Designing a minibinder against a Bacteroidota lipoprotein

The target is a lipoprotein from Bacteroidota, possibly a single domain of it, with this sequence: MNWKLLLLFVSLAAFVSCGGGPKGDAEKLCDCGKEIVKLLNDNAPKADIEAKSDECDKLYDEFKDKYKDDADKKKEFKDALDACSEELEKEFEAAEEKYDVANN

The starting minibinder has this sequence: SVVDLIRAALGEEGRRRFKAEFERLLLRRLREKGKPVGPFAARYIVREIFVELRQRLGMPRPAKNEISRAFWRTVREHYPDMSAESLIAVLN

The two are predicted to dock like this:
Amino acid sequence: MNWKLLLLFVSLAAFVSCGGGPKGDAEKLCDCGKEIVKLLNDNAPKADIEAKSDECDKLYDEFKDKYKDDADKKKEFKDALDACSEELEKEFEAAEEKYDVANN
Amino acid sequence: SVVDLIRAALGEEGRRRFKAEFERLLLRRLREKGKPVGPFAARYIVREIFVELRQRLGMPRPAKNEISRAFWRTVREHYPDMSAESLIAVLN
């Protein structure tokens, strides 16, 4: 692997992925939830689903605490998370139904 | 019986609404007791509770108190410090 190309890609990714702040954090949390949905759809062991769920909860608590004293950013985080979680909830319900059928 | 009324009221729509309300109220209640469970963990705990209840409800003519006992046993196993009084208050 060309180390100079790797540094270039990392630098370009950091520039393009300037996703700090409330919207970026909400997207990271939604992506974490989608990882749980993938585990459910793949019929992963319960232990793997539980471990990922606990990981996502730690991330959720971290982002909530980060914005607890900034009302504007807190609202922006909640609004971005609400927008993402509507679609995520549909994905969860479908995956959970399949998981229950496969494991009952 | 009360069990039969609960089973009738828990149609597909009622099960979804009950699950959502139960998750929200249970999460709040656990936070009040100093044992917070995040929204993602709450999903798998509630799913396990409903799987057990569905298995019990599949039994022909379950006794009036068997569904209640299975429900409370499952909840006590996952939330050992939550009293039955607190759970009744949450459900009402």

All structures and effects on binding described here are computer predictions, not measurements.

The first variant carries A41I, in helix 3 of the binder, and the mutation is expected to hurt. In the starting design, Ala41 makes a backbone hydrogen bond to the target's Asp57. With isoleucine there, the binder cannot be placed on the target with confidence. Isoleucine has the same backbone groups as alanine, so the old contact does not explain the loss. The starting design remains the incumbent, the best design so far, on which each new variant is built and against which it is judged.

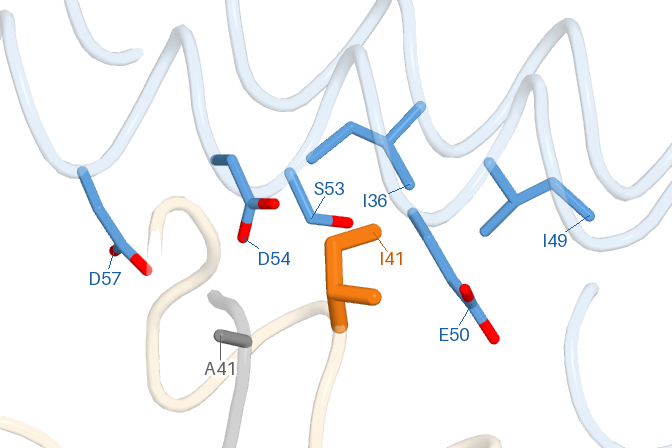
A41I is laid onto the incumbent's pose near the target's Ser53, Asp54 and Asp57, with the old side chain in gray, the new one in orange and target residues in blue. Throughout, dashed lines are the polar contacts of just the one model drawn; the text goes by what most predictions agree on, which may be fewer bonds.

Combining K19Q in helix 2 with F40N and Y44W in helix 3 is expected to hurt badly. The binder's Lys19 forms a salt bridge with the target's Glu96, which neutral glutamine cannot reproduce. Its Phe40 nestles among the target's Leu29, Gly33, Ile36, Ser53, Cys56, Asp57 and Phe92, a largely nonpolar patch. Its Tyr44 lies against the target's Glu50 and Ser53 and hydrogen bonds to Asp54. No dependable arrangement emerges for the variant, and with three sites altered at once, the blame cannot be divided.

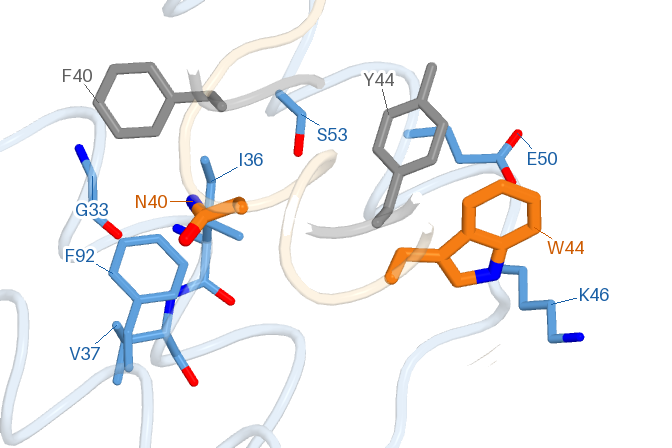
F40N and Y44W are overlaid on the incumbent's pose, with the target's Ile36, Glu50, Ser53 and Phe92.

The next variant has K19M, F40L and E48A, and it is expected to hurt a great deal. Methionine gives up the charge that pairs with the target's Glu96, while leucine replaces the broad ring of the binder's Phe40 with a smaller, branched group. E48A, in helix 3, removes a negative charge close to the target's Glu50, which in principle relieves repulsion. Any such benefit appears to be outweighed, though the complex is too uncertain to show how.

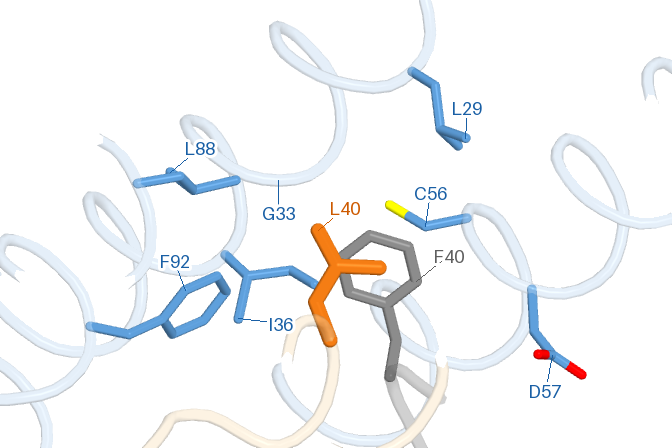
F40L is shown with the target's Leu29, Ile36, Cys56 and Phe92.

S68H, in helix 4, is expected to make no real difference. Neither serine nor histidine holds a consistent contact with the target, which probably explains why the swap is tolerated. Elsewhere the binder's Glu12 comes near the like-charged Glu93 of the target, without an evident net cost. The mutation is not carried forward.

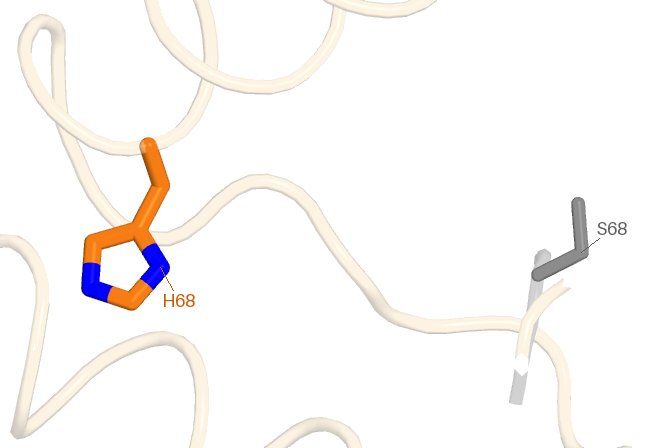
S68H is shown with the old binder laid onto the new pose and no target residue near enough to draw.

Changing the loop just before helix 3 with G38Q is expected to hurt severely. The binder's Gly38 only grazes the target's Asp57, yet glutamine here leaves the binder without a well-defined position. So slight a contact hardly accounts for so large a loss. One plausible inference is that the loop needs glycine's small size or its unusual backbone freedom to bring the start of the helix up to the target.

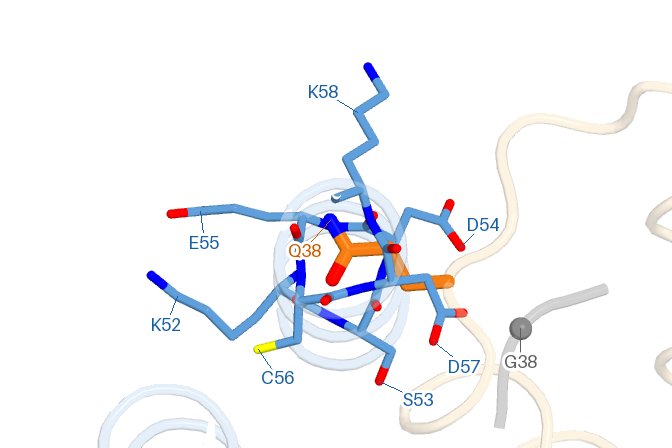
G38Q is laid onto the incumbent's pose beside the target's Ser53, Asp54 and Asp57.

On its own, F40N is expected to hurt heavily. The binder's Phe40 offers a flat hydrocarbon surface to the target's Leu29, Ile36 and Phe92, while its backbone hydrogen bonds to Asp57. Asparagine is shorter, and its amide needs hydrogen-bond partners that these nonpolar side chains cannot supply. That mismatch is the likely reason no convincing complex appears. F40N thus suffices for a large predicted loss, so the earlier combination says little about K19Q or Y44W.

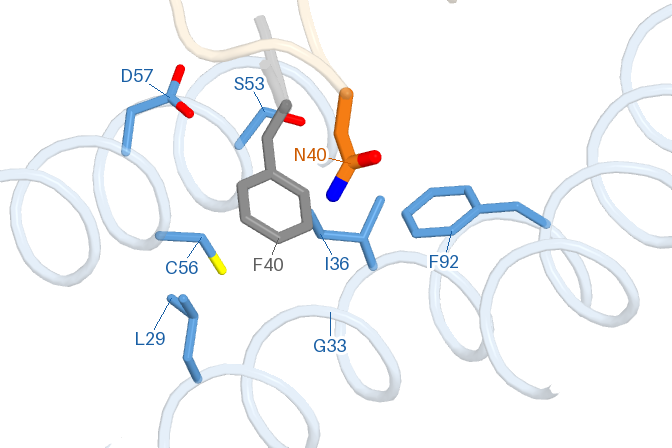
F40N is superimposed on the incumbent's pose among the target's Leu29, Gly33, Ile36 and Phe92.

Together, F40L, R47M and V51A, all in helix 3, are expected to hurt greatly. The binder's Arg47 forms salt bridges with the target's Glu96 and Asp100 and also rests against the latter. Methionine keeps a long side chain but has no charge to offer this acidic surface. The binder's Val51 only brushes the target's Asp100 and Asn104. The new contacts cannot be read reliably. Leucine at binder position 40 has now appeared in two poor variants, although neither isolates it.

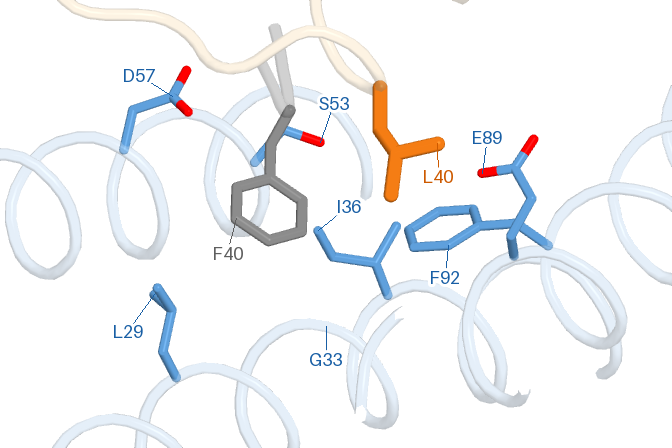
F40L is overlaid on the incumbent's pose, with the target's Leu29, Ile36, Glu89 and Phe92.

The single mutation F40R is expected to hurt. It puts a charged group where the binder's phenyl ring meets the target's nonpolar patch, and the binder's placement becomes uncertain. The loss is milder than with asparagine. Perhaps arginine's long stem and flat tip imitate a little of the ring's packing, but there is no trustworthy structure to confirm this.

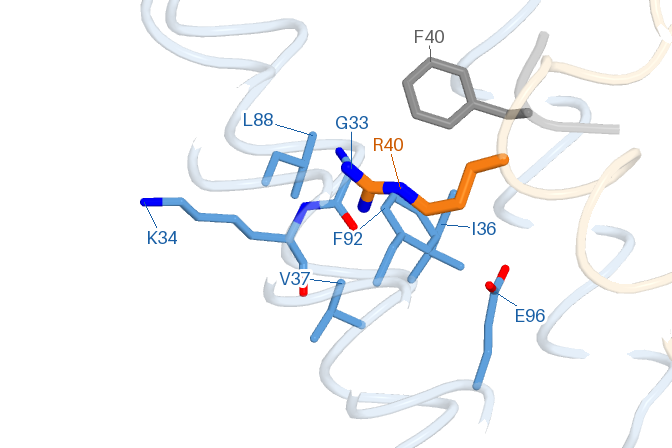
F40R is set onto the incumbent's pose near the target's Gly33, Ile36, Phe92 and Glu96.

A variant with G38A, Y44L and Q55S is expected to hurt considerably. Alanine adds a methyl group to the binder's loop glycine. Leucine lacks both the ring that Tyr44 lays against the target's Glu50 and Ser53 and the hydroxyl that reaches Asp54. The binder's Gln55, farther along helix 3, has only a glancing contact with the target's Asn104. No clear binding arrangement results. The outcome fits a need for glycine in the loop, but the other mutations may contribute.

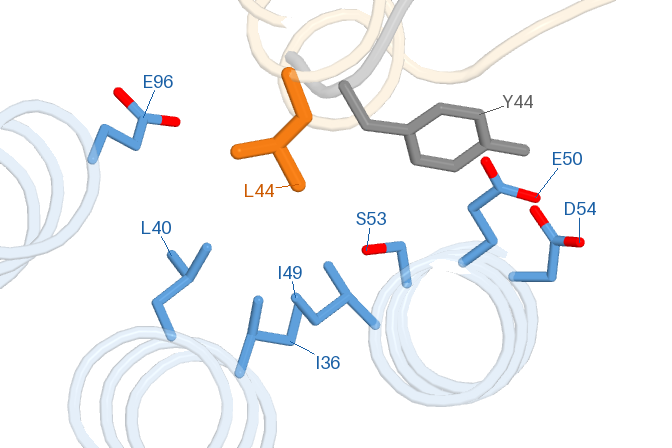
Y44L is laid onto the incumbent's pose beside the target's Ile49, Glu50, Ser53 and Asp54.

G38A, F40H and A41P, clustered around the start of helix 3, are expected to hurt badly. All three original binder residues touch the target's Asp57, Phe40 and Ala41 through backbone hydrogen bonds. Proline has no backbone NH to donate to a carboxylate, and histidine, though aromatic, is smaller and more polar than phenylalanine. Either change, or the loss of glycine, could explain why the binder finds no definite seat.

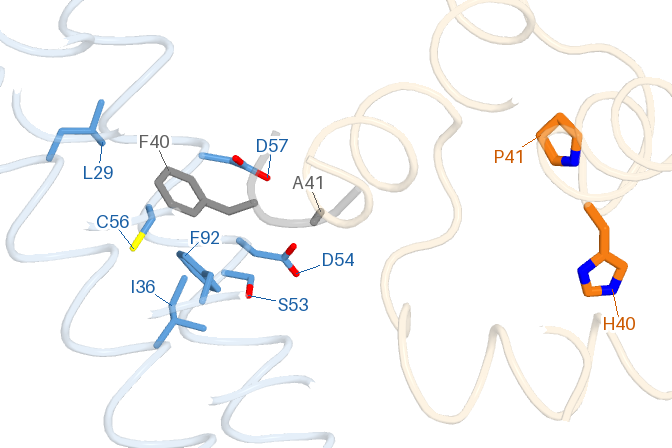
F40H and A41P are overlaid on the incumbent's pose, with the target's Ile36, Asp57 and Phe92.

Introducing F40D, Y44H and Q55R is expected to hurt severely. Aspartate brings a negative charge to the target's nonpolar patch, close to the equally negative Asp57. Histidine is shorter than tyrosine and may not reach the target's Asp54. Arginine at binder position 55 might suit an acidic target in general, but it replaces a residue that scarcely meets the target's Asn104. These remain chemical inferences, since the variant's contacts are unresolved.

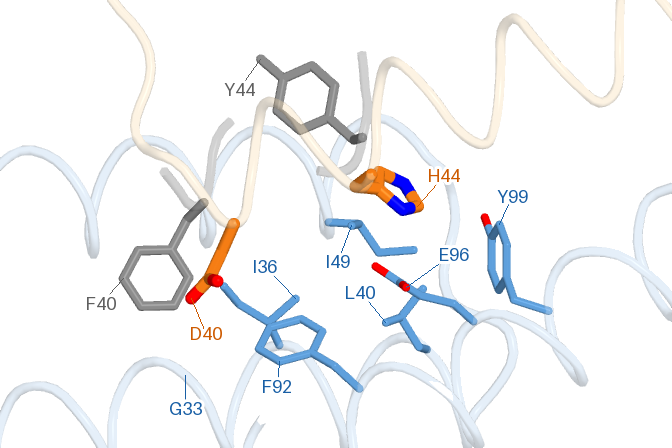
F40D and Y44H are superimposed on the incumbent's pose near the target's Ile36, Ile49, Phe92 and Glu96.

F40K alone is expected to hurt a great deal. A flexible chain ending in a charge replaces the ring held among the target's Leu29, Ile36 and Phe92, and no credible complex is predicted. Asparagine, arginine and lysine have each now lost ground as single mutations here. Despite its many acidic residues, the target seems to want nonpolar packing at this spot more than a complementary charge.

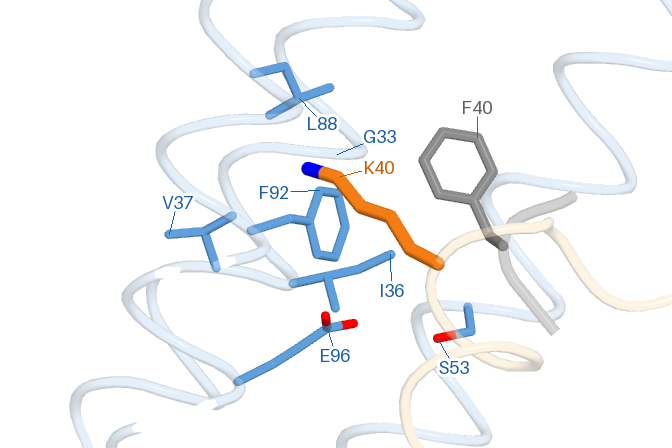
F40K is laid onto the incumbent's pose among the target's Gly33, Ile36, Ser53 and Phe92.

The combination of R16M, G38A and A41V is expected to hurt heavily. The binder's Arg16, in helix 2, makes only marginal contact with the target's Glu93, while its Gly38 and Ala41 sit by the target's Asp57. The binder's position is uncertain even though its Phe40 is intact. Every variant that replaces Gly38 has fared very poorly, which makes G38A a reasonable suspect, though it is not tested alone.

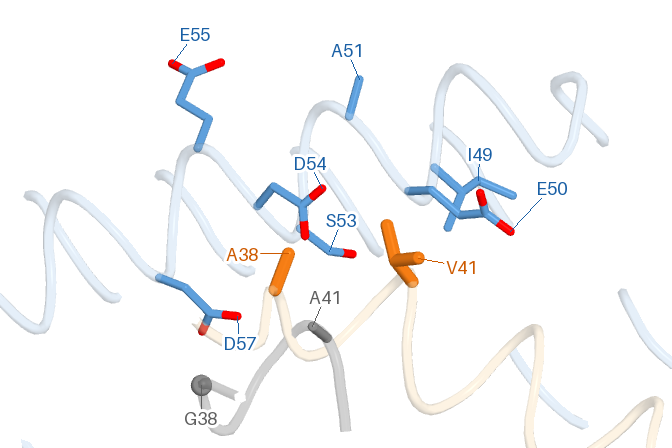
A41V and G38A are set onto the incumbent's pose beside the target's Ser53, Asp54 and Asp57.

R16D, A41L and E48Y together are expected to hurt. Aspartate reverses the binder's charge near the target's Glu93 and may introduce repulsion, whereas tyrosine removes the like charge near the target's Glu50. Leucine adds bulk at a position whose backbone bonds to the target's Asp57. Without a reliable model of the complex, these possibly opposing effects cannot be separated. The starting design is still the incumbent.

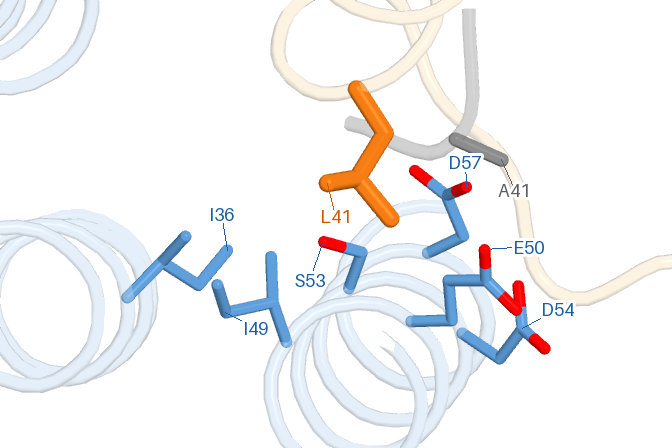
A41L is overlaid on the incumbent's pose, with the target's Glu50, Ser53, Asp54 and Asp57.

Y44F removes a single hydroxyl group from helix 3 and is expected to help greatly. Where the binder's Tyr44 lies against the target's Glu50 and Ser53 and hydrogen bonds to Asp54, Phe44 lies against the target's Ile49 and Glu50, and the whole binder shifts. Its Lys33, in helix 2, gains salt bridges with the target's Glu50 and Asp54, and its Gly38 gains a backbone hydrogen bond to the target's Asp57. The binder's Glu48 is no longer close to the target's Glu50, and its Arg47 stops pressing against the target's Asp100.

A reasonable reading is that giving up one hydrogen bond lets the ring move toward a nonpolar partner and the binder settle where charges match better. A hydrogen bond in a model need not be worth keeping. Y44F is carried forward, and this variant becomes the incumbent.

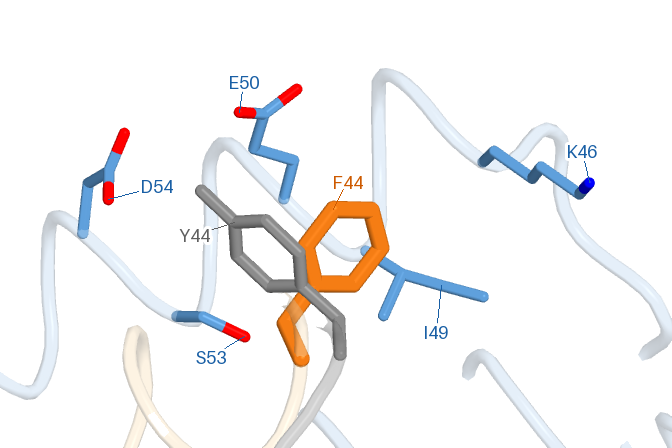
Y44F is shown with the target's Ile49, Glu50, Ser53 and Asp54.

Adding F40V, R54Y and N65Q to the new incumbent is expected to hurt badly. The binder's Phe40 still occupies the target's nonpolar patch, which valine is probably too short to cover. Tyrosine cannot keep the salt bridge from the binder's Arg54, in helix 3, to the target's Asp100. The binder's Asn65, in helix 4, only skims the target's Glu97 and Asp100. The variant has no secure placement and no single mutation can be blamed, so the incumbent stands.

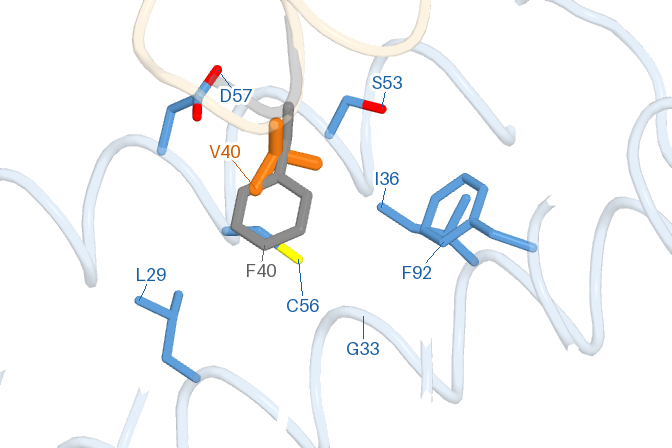
F40V is shown among the target's Leu29, Gly33, Ile36, Cys56 and Phe92.

The next variant combines K35R, in the loop before helix 3, with A41I and the reversal F44Y, and it is expected to help. The binder's Lys35 has no lasting contact, but Arg35 forms a salt bridge with the target's Asp54, which the binder's Lys33 relinquishes. Ile41 keeps alanine's backbone hydrogen bond and adds packing against the target's Ser53, Asp54 and Asp57. The restored Tyr44 stays against the target's Ile49 and Glu50, without its original hydrogen bond. In helix 4, the binder's Asn65 now rests on the target's Glu97, and its Arg69 forms a salt bridge with that same glutamate.

All three mutations are kept, and none can take the credit alone. A41I is expected to hurt in the starting design, yet here it belongs to an improvement, as does undoing the helpful Y44F. The likely lesson is that a side chain's value depends on its neighbors and on how the binder sits.

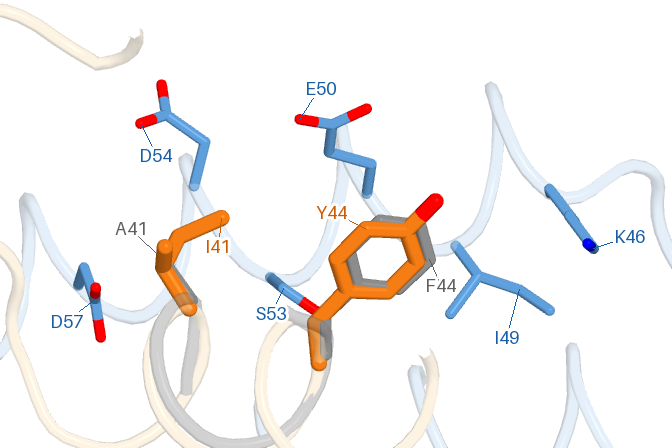
F44Y and A41I are shown with the target's Ile49, Glu50, Ser53, Asp54 and Asp57.

This variant is the best overall, with a confidently modelled interface and far better predicted binding than the start, from which it differs only by K35R and A41I. Its sequence is: SVVDLIRAALGEEGRRRFKAEFERLLLRRLREKGRPVGPFIARYIVREIFVELRQRLGMPRPAKNEISRAFWRTVREHYPDMSAESLIAVLN

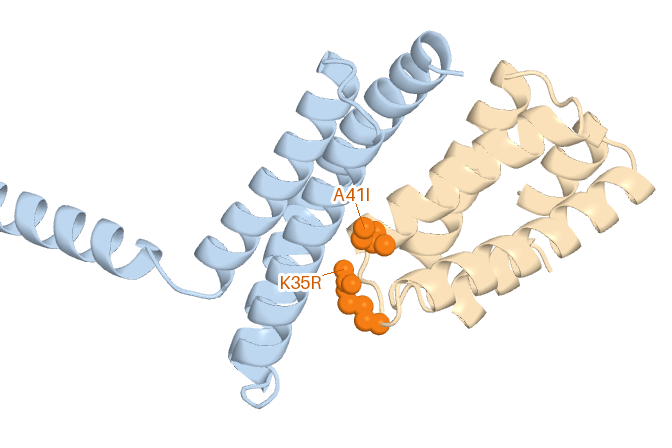
The whole final complex has the target in pale blue and the binder in pale orange, with the side chains changed by K35R and A41I as orange spheres.

The predictions favor a binder anchored by the start of helix 3. Phe40 supplies a large nonpolar ring for the patch around the target's Leu29, Ile36 and Phe92, and the neighboring Pro39 rests on the target's Tyr60. The backbones of the binder's Gly38, Phe40 and Ile41 all hydrogen bond to the target's Asp57. Isoleucine is favored at binder position 41 in the design that also has Arg35. At position 44, both improved designs set an aromatic ring, phenylalanine or tyrosine, against the target's Ile49 and Glu50.

Around this core, the predictions favor long, positive side chains facing the target's acids. The binder's Lys33 and Arg35 pair with the target's Glu50 and Asp54 respectively, its Arg43 with Glu89 and Glu96, its Arg54, Arg61 and Lys64 with Asp100, and its Arg69 with Glu97. With the charges reversed, the binder's Glu48 pairs with the target's Lys46. These pairs come from the modelled complex and are not tested one by one. The predictions argue most clearly against polar or charged residues at binder position 40, where no replacement appears in an improved variant, and against giving up the glycine at position 38.